# Mutations in a minibinder against an HTH merR-type domain-containing protein

The target is an HTH merR-type domain-containing protein from Actinomycetes.

Target sequence: MGLVSIGEFTRLSRLSPKALRLYDELGLLVPARVDPDTGYRWYAATQLDQARLVASLRRIRVPLARIRDILALHAGSAAEEIRAYWAGTEVEHAAQRELVGRLVDRLHGEKSAMYEVTVRDMPARSLLSVVRRVHQDELVPMGRELFIHRL

Starting minibinder sequence: MPRRRRLSRAEALRRSEQLLDARLDEVLNDPDDPDDDGEITDEELERVMQKFAEVLREKRRYALENQ

Folding the sequences together gives this model.
Amino acid sequence: MGLVSIGEFTRLSRLSPKALRLYDELGLLVPARVDPDTGYRWYAATQLDQARLVASLRRIRVPLARIRDILALHAGSAAEEIRAYWAGTEVEHAAQRELVGRLVDRLHGEKSAMYEVTVRDMPARSLLSVVRRVHQDELVPMGRELFIHRL
Amino acid sequence: MPRRRRLSRAEALRRSEQLLDARLDEVLNDPDDPDDDGEITDEELERVMQKFAEVLREKRRYALENQ
Repeated sequence: MGLVSIGEFTRLSRLSPKALRLYDELGLLVPARVDPDTGYRWYAATQLDQARLVASLRRIRVPLARIRDILALHAGSAAEEIRAYWAGTEVEHAAQRELVGRLVDRLHGEKSAMYEVTVRDMPARSLLSVVRRVHQDELVPMGRELFIHRL
Repeated sequence: MPRRRRLSRAEALRRSEQLLDARLDEVLNDPDDPDDDGEITDEELERVMQKFAEVLREKRRYALENQ
């Protein structure tokens, strides 16, 4: 049963050292051994699949508390929970796409005298194209709201 | 302001989860520590733990209402 240092575990798991220390404090991913004198953390190599799952779930912005619940489930139930989470985010993304479409249409109404844009007859694709043309993420807080809603 | 919208228990739980994750993002995506290899300060840890405790309380309330 191999133990690896937090430094080696960082490279293997794709979780940052700060994230690993935080997840230990929260009880999400606990080191296999902590040196009682130095506090140095050692992970078991068998923890890598769990750590990589955590890293993947954070990349798609699953809330940490939901990740904790997912890790307590066996694989089939974990998969169902992930699908349910993602289905919820798709509903929220659809609402955001509608909002962006309304914002884009308003801006086109103000500038239609300069150019006509036929892309508007395909709203989902038009949203991505036009958002890039019209804005920077800072002007349209959709980027932030998208991140928040994915939580 | 004539109306106060009440959150369902599920919505309240989801909101508490979002607040926890926003706090985590502040700690883990700090522009002054882009590689996330810096020390976690006691203040940062306490704020995250406080939000985590709030999530646990909302989970308990949700479970009690769905007994």

All structures and binding outcomes described here are computed, and none has been measured.

## K59L

K59L is predicted to bind worse than the starting design. The binder's K59, in helix 2, forms a salt bridge with target D69, which an uncharged leucine cannot keep. The mutant cannot be placed reliably on the target, so the lost charge pair is a likely cause rather than a demonstrated one.

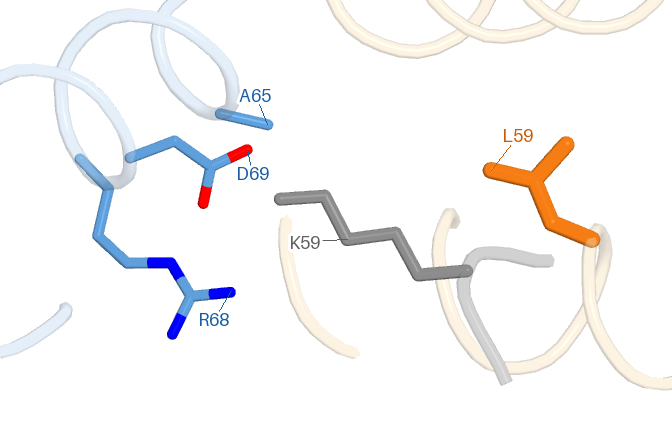
K59L near target A65, R68 and D69, with the old side chain in gray, the new one in orange and target residues in blue. Throughout, dashed lines are the polar contacts of just the one model drawn; the description keeps to bonds found in a majority of the models.

## D36N

D36N comes out ahead in the prediction and becomes the current lead. Before and after, this binder loop residue rests against target S16 and shares a backbone-to-backbone hydrogen bond with target K18. These unchanged contacts do not explain the gain. Asparagine may preserve the local shape while easing repulsion within a very acidic loop.

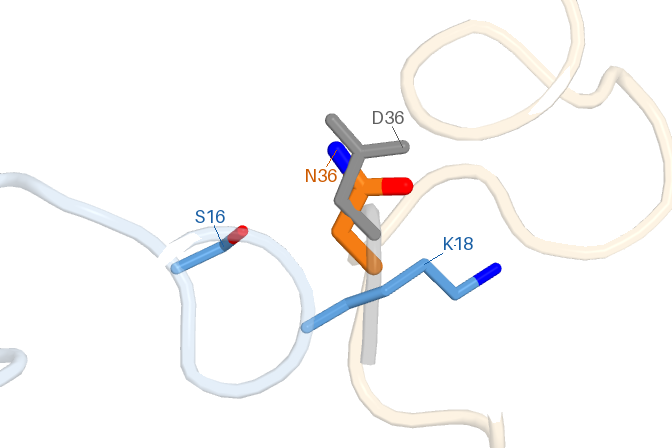
D36N with target S16 and K18.

## E39L

E39L is expected to be a much weaker binder than the current lead. The glutamate, in the binder's loop, pairs with the positive charge of target R21. Leucine removes that salt bridge and puts a hydrocarbon in a polar setting, which may be why no dependable binding arrangement emerges.

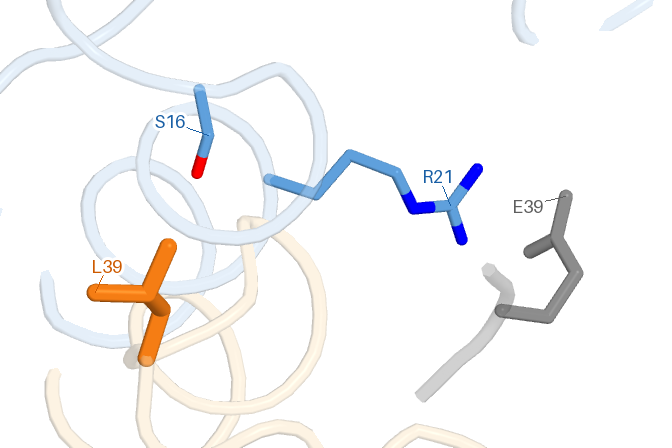
E39L with target S16 and R21.

## L20N

L20N falls far behind the current lead in the prediction. The binder's L20, in helix 1, makes a hydrophobic contact with target L64. Asparagine is smaller, polar and less suited to a helix, so it probably replaces that contact poorly, although the mutant's placement is too uncertain to tell.

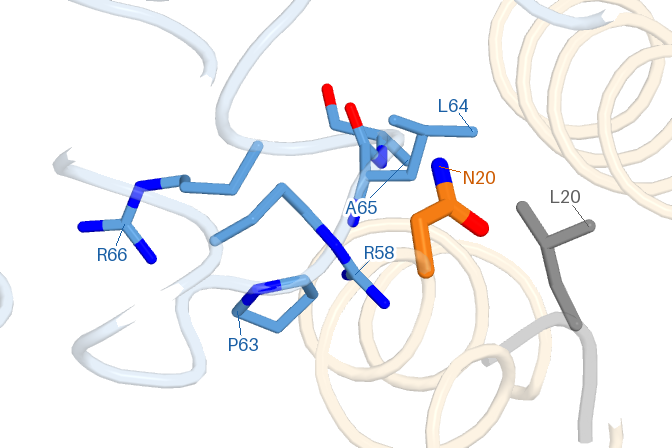
L20N with target P63, L64, A65 and nearby residues.

## L20R

L20R is also predicted to bind much worse, again without a trustworthy model of the complex. Arginine is long and favors helices, but it brings a charge to where leucine meets target L64. Together with the asparagine result, this suggests that the position needs a nonpolar side chain.

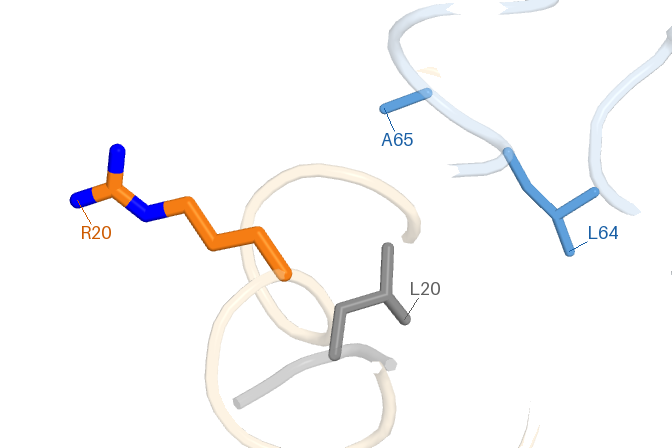
L20R with target L64 and A65.

## D33S

D33S is a far poorer predicted binder than the current lead. The aspartate reaches from the binder's loop to form a salt bridge with target K18. Serine can hydrogen bond but is shorter and neutral, and the mutant's position on the target is unresolved. The negative charge appears to matter.

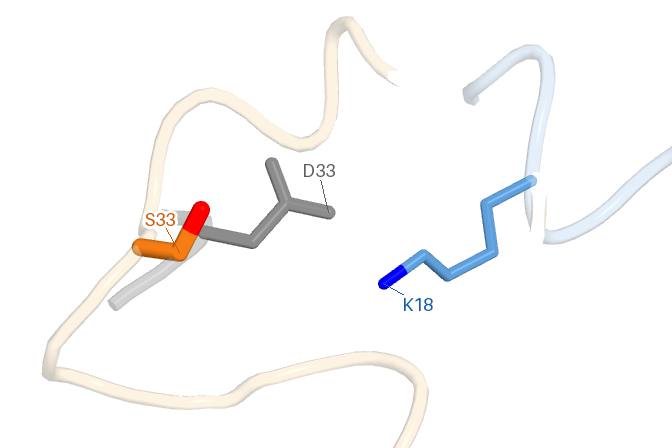
D33S with target K18.

## D21F

The prediction puts D21F far behind the current lead. From helix 1, the binder's D21 forms a salt bridge with target R58, lies against target P63 and hydrogen bonds to the backbone of target L64. Phenylalanine can supply neither polar interaction, a plausible reason why the design finds no well-defined fit.

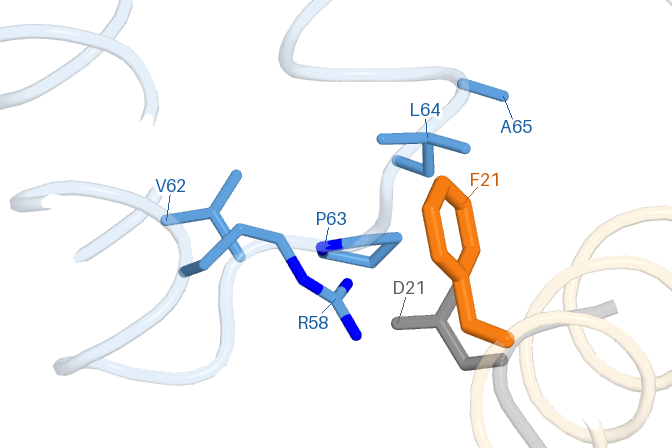
D21F with target R58, P63, L64 and their neighbors.

## N36T

N36T is predicted to be very harmful, and it leaves the complex poorly defined. The binder's N36 sits against target S16 while its backbone bonds to that of target K18. Unlike aspartate and asparagine, threonine branches close to the backbone and may disfavor the loop shape that this bond requires.

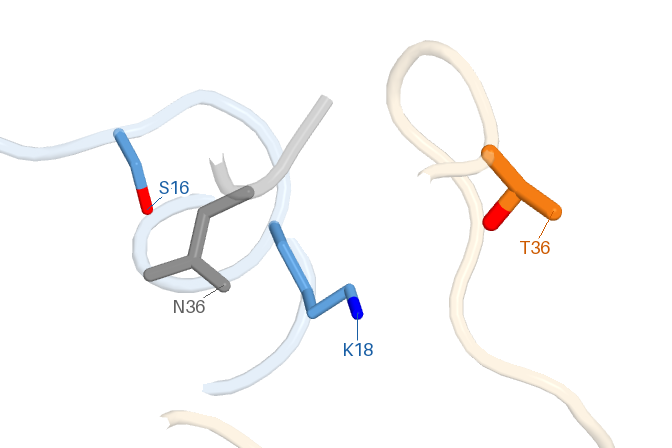
N36T with target S16 and K18.

## L20A

L20A is expected to be a weaker binder than the current lead, though the drop is smaller than with asparagine or arginine. Alanine loses the contact with target L64, while binder E17 gains one with target P63 and binder F52 reaches target L64 and A65. A small nonpolar residue seems easier to accommodate than a polar one, but the new contacts apparently do not make up for the leucine.

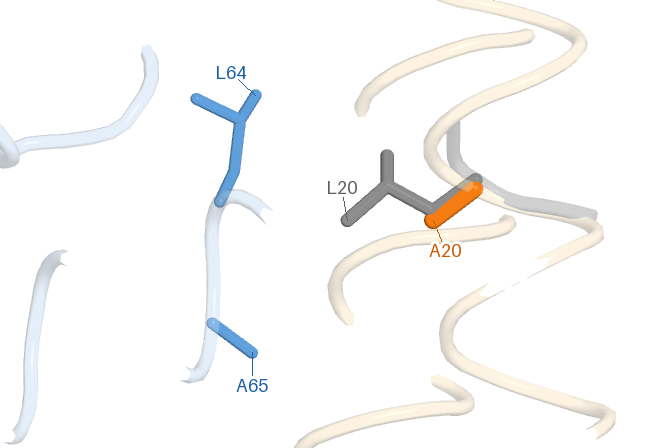
L20A with target L64 and A65.

## D21V

D21V is predicted to bind much worse than the current lead and has no reliable placement. Valine is far smaller than phenylalanine, so bulk alone is unlikely to explain both results. Neither can reproduce the aspartate's salt bridge to target R58 or its hydrogen bond to the backbone of target L64.

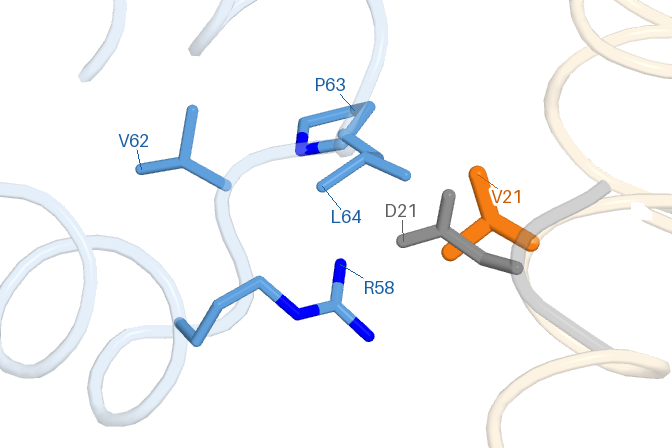
D21V with target R58, V62, P63 and L64.

## D21N

D21N likewise comes out far behind in the prediction, with its binding geometry uncertain. Asparagine keeps nearly the shape of aspartate and can still hydrogen bond, but it is neutral. All three replacements remove the negative charge facing target R58, which points to that charge as the requirement.

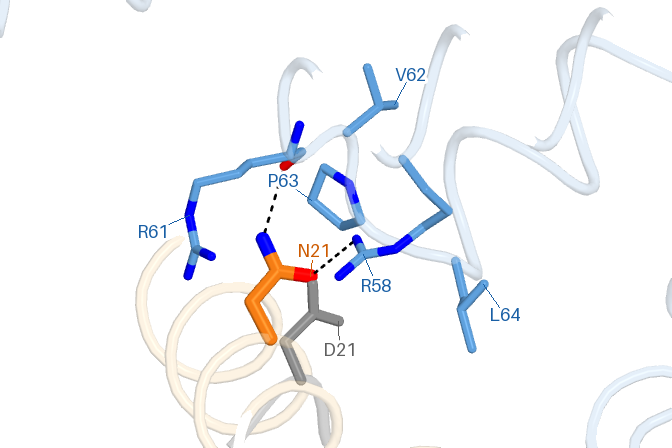
D21N with target R58, R61, L64 and nearby residues.

## M49K

M49K is a better predicted binder, and the current lead becomes D36N+M49K. In helix 2, the methionine touches target L26, whereas the lysine lies along target E25 and forms a salt bridge with it. Elsewhere, binder E17 and F52 gain contacts with target P63 and A65, respectively. Binder D21 loses its hold on target P63 and the L64 backbone, and binder L24 leaves target L22. The new charge pair plausibly outweighs these losses.

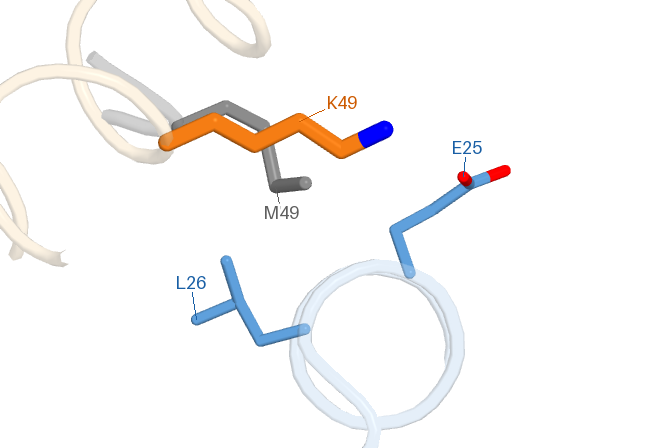
M49K with target E25 and L26.

## Q50A

Q50A is predicted to be harmless but no improvement, so it is not carried forward. Neither glutamine nor alanine at this helix 2 position keeps a consistent contact with the target. The neighboring binder K49 picks up a contact with target L26, with no evident benefit.

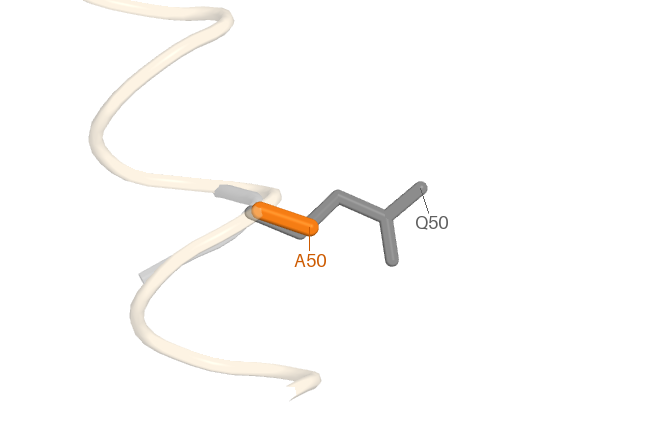
Q50A, with no target residue near enough to be drawn.

## V27Y

V27Y is expected to be a much weaker binder than the current lead. Tyrosine keeps this helix 1 residue's backbone hydrogen bond to target K18 but loses valine's close fit against it. Binder N36 also loses a contact with target K18, and binder L28 with target L22. Binder D21 recovers its contacts with target P63 and L64, and binder K49 reaches target L26, but the large ring seems to cost more by disturbing the fit around target K18.

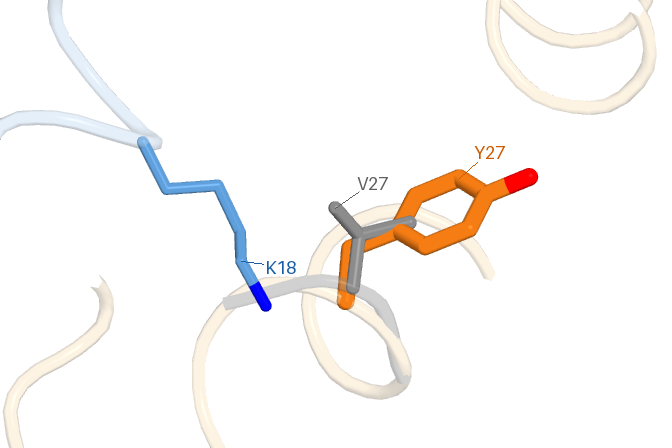
V27Y with target K18.

## D37P

D37P lands far behind the current lead in the prediction. In the binder's loop, the aspartate only grazes target R21, and the proline only grazes target K18. The losses lie nearby, where binder V27, L28 and N36 give up contacts with target K18, L22 and S16, respectively. The substitution may reshape the loop that positions them.

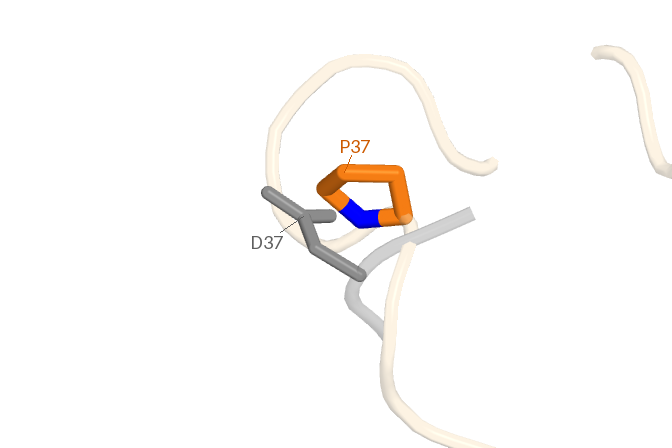
D37P, with no target residue near enough to be drawn.

## F52P

F52P is predicted to bind far worse, and no convincing complex is modelled. The binder's F52 fits against target L26, A65 and R68. Proline both removes this broad aromatic surface and tends to break a helix, here helix 2, and the two effects cannot be separated.

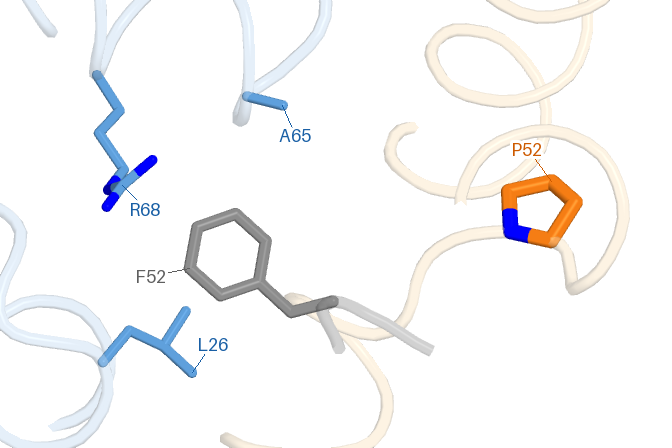
F52P with target L26, A65 and R68.

## D37L

D37L is a much poorer predicted binder, with no clear position on the target. The aspartate's faint contact with target R21 hardly explains this. Since both leucine and proline fare badly, aspartate may support the loop's conformation or contribute negative charge near a basic part of the target.

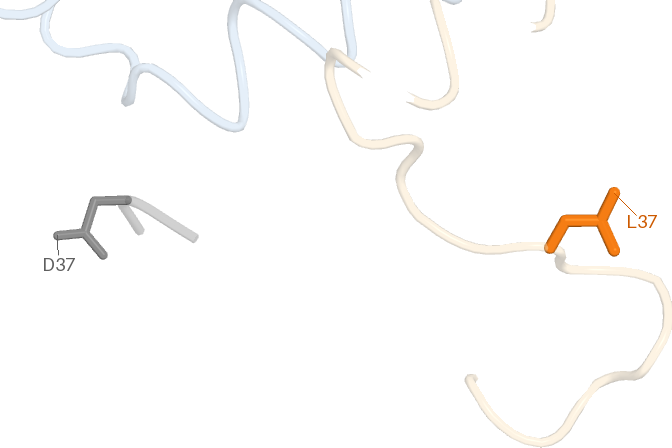
D37L, with no target residue near enough to be drawn.

## V55A

V55A comes out far ahead in the prediction and becomes the current lead. Both valine and alanine merely brush target A65 from helix 2. Around them, binder L56 gains a contact with target A65 and binder K59 with target R66, while binder F52 loses its contact with target A65. The smaller, helix-favoring alanine may let this stretch settle more snugly against the target.

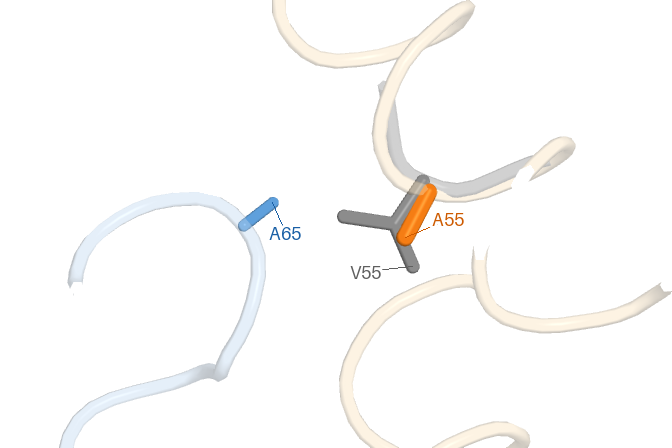
V55A with target A65.

## The resulting design

The best design is D36N+M49K+V55A. It is predicted to bind far better than the starting design, and its interface is modelled with confidence.

Final sequence: MPRRRRLSRAEALRRSEQLLDARLDEVLNDPDDPDNDGEITDEELERVKQKFAEALREKRRYALENQ

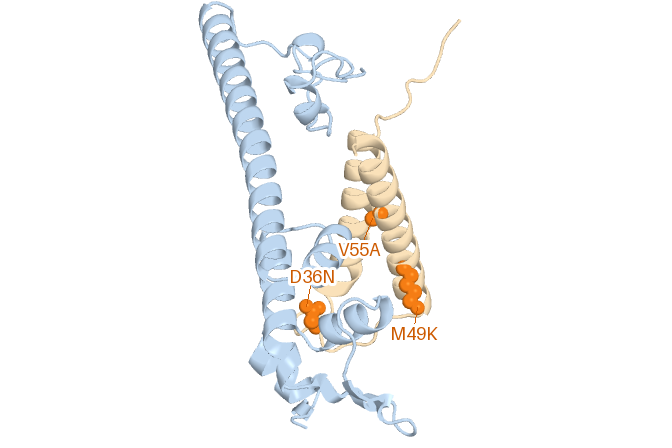
The whole final complex, with the target in pale blue, the binder in pale orange and side chains that differ from the start as orange spheres.

## What this target wants from a binder

The predictions favor hydrophobic contacts flanked by matched charges. Binder L20 and L24 meet target L64, binder L28 and I40 meet target L22, and binder V48 and F52 meet target L26. Of these, only positions 20 and 52 are tested, and both do best with their original large nonpolar residue.

Acidic side chains are favored at binder position 21, facing target R58 and R61, and at 33, facing target K18. Glutamate at 39, which pairs with target R21 in an earlier lead, is also worth keeping. Lysines are favored at binder positions 49 and 59, opposite target E25 and D69.

Near target K18, the predictions prefer a compact valine at binder position 27, asparagine at 36 and aspartate at 37. Alanine is preferred to valine at 55, beside target A65, while position 50 accepts glutamine or alanine. The changes to avoid are neutralizing the paired charges, making position 20 polar, putting a bulky ring at 27, and introducing threonine at 36, proline or leucine at 37, or proline at 52.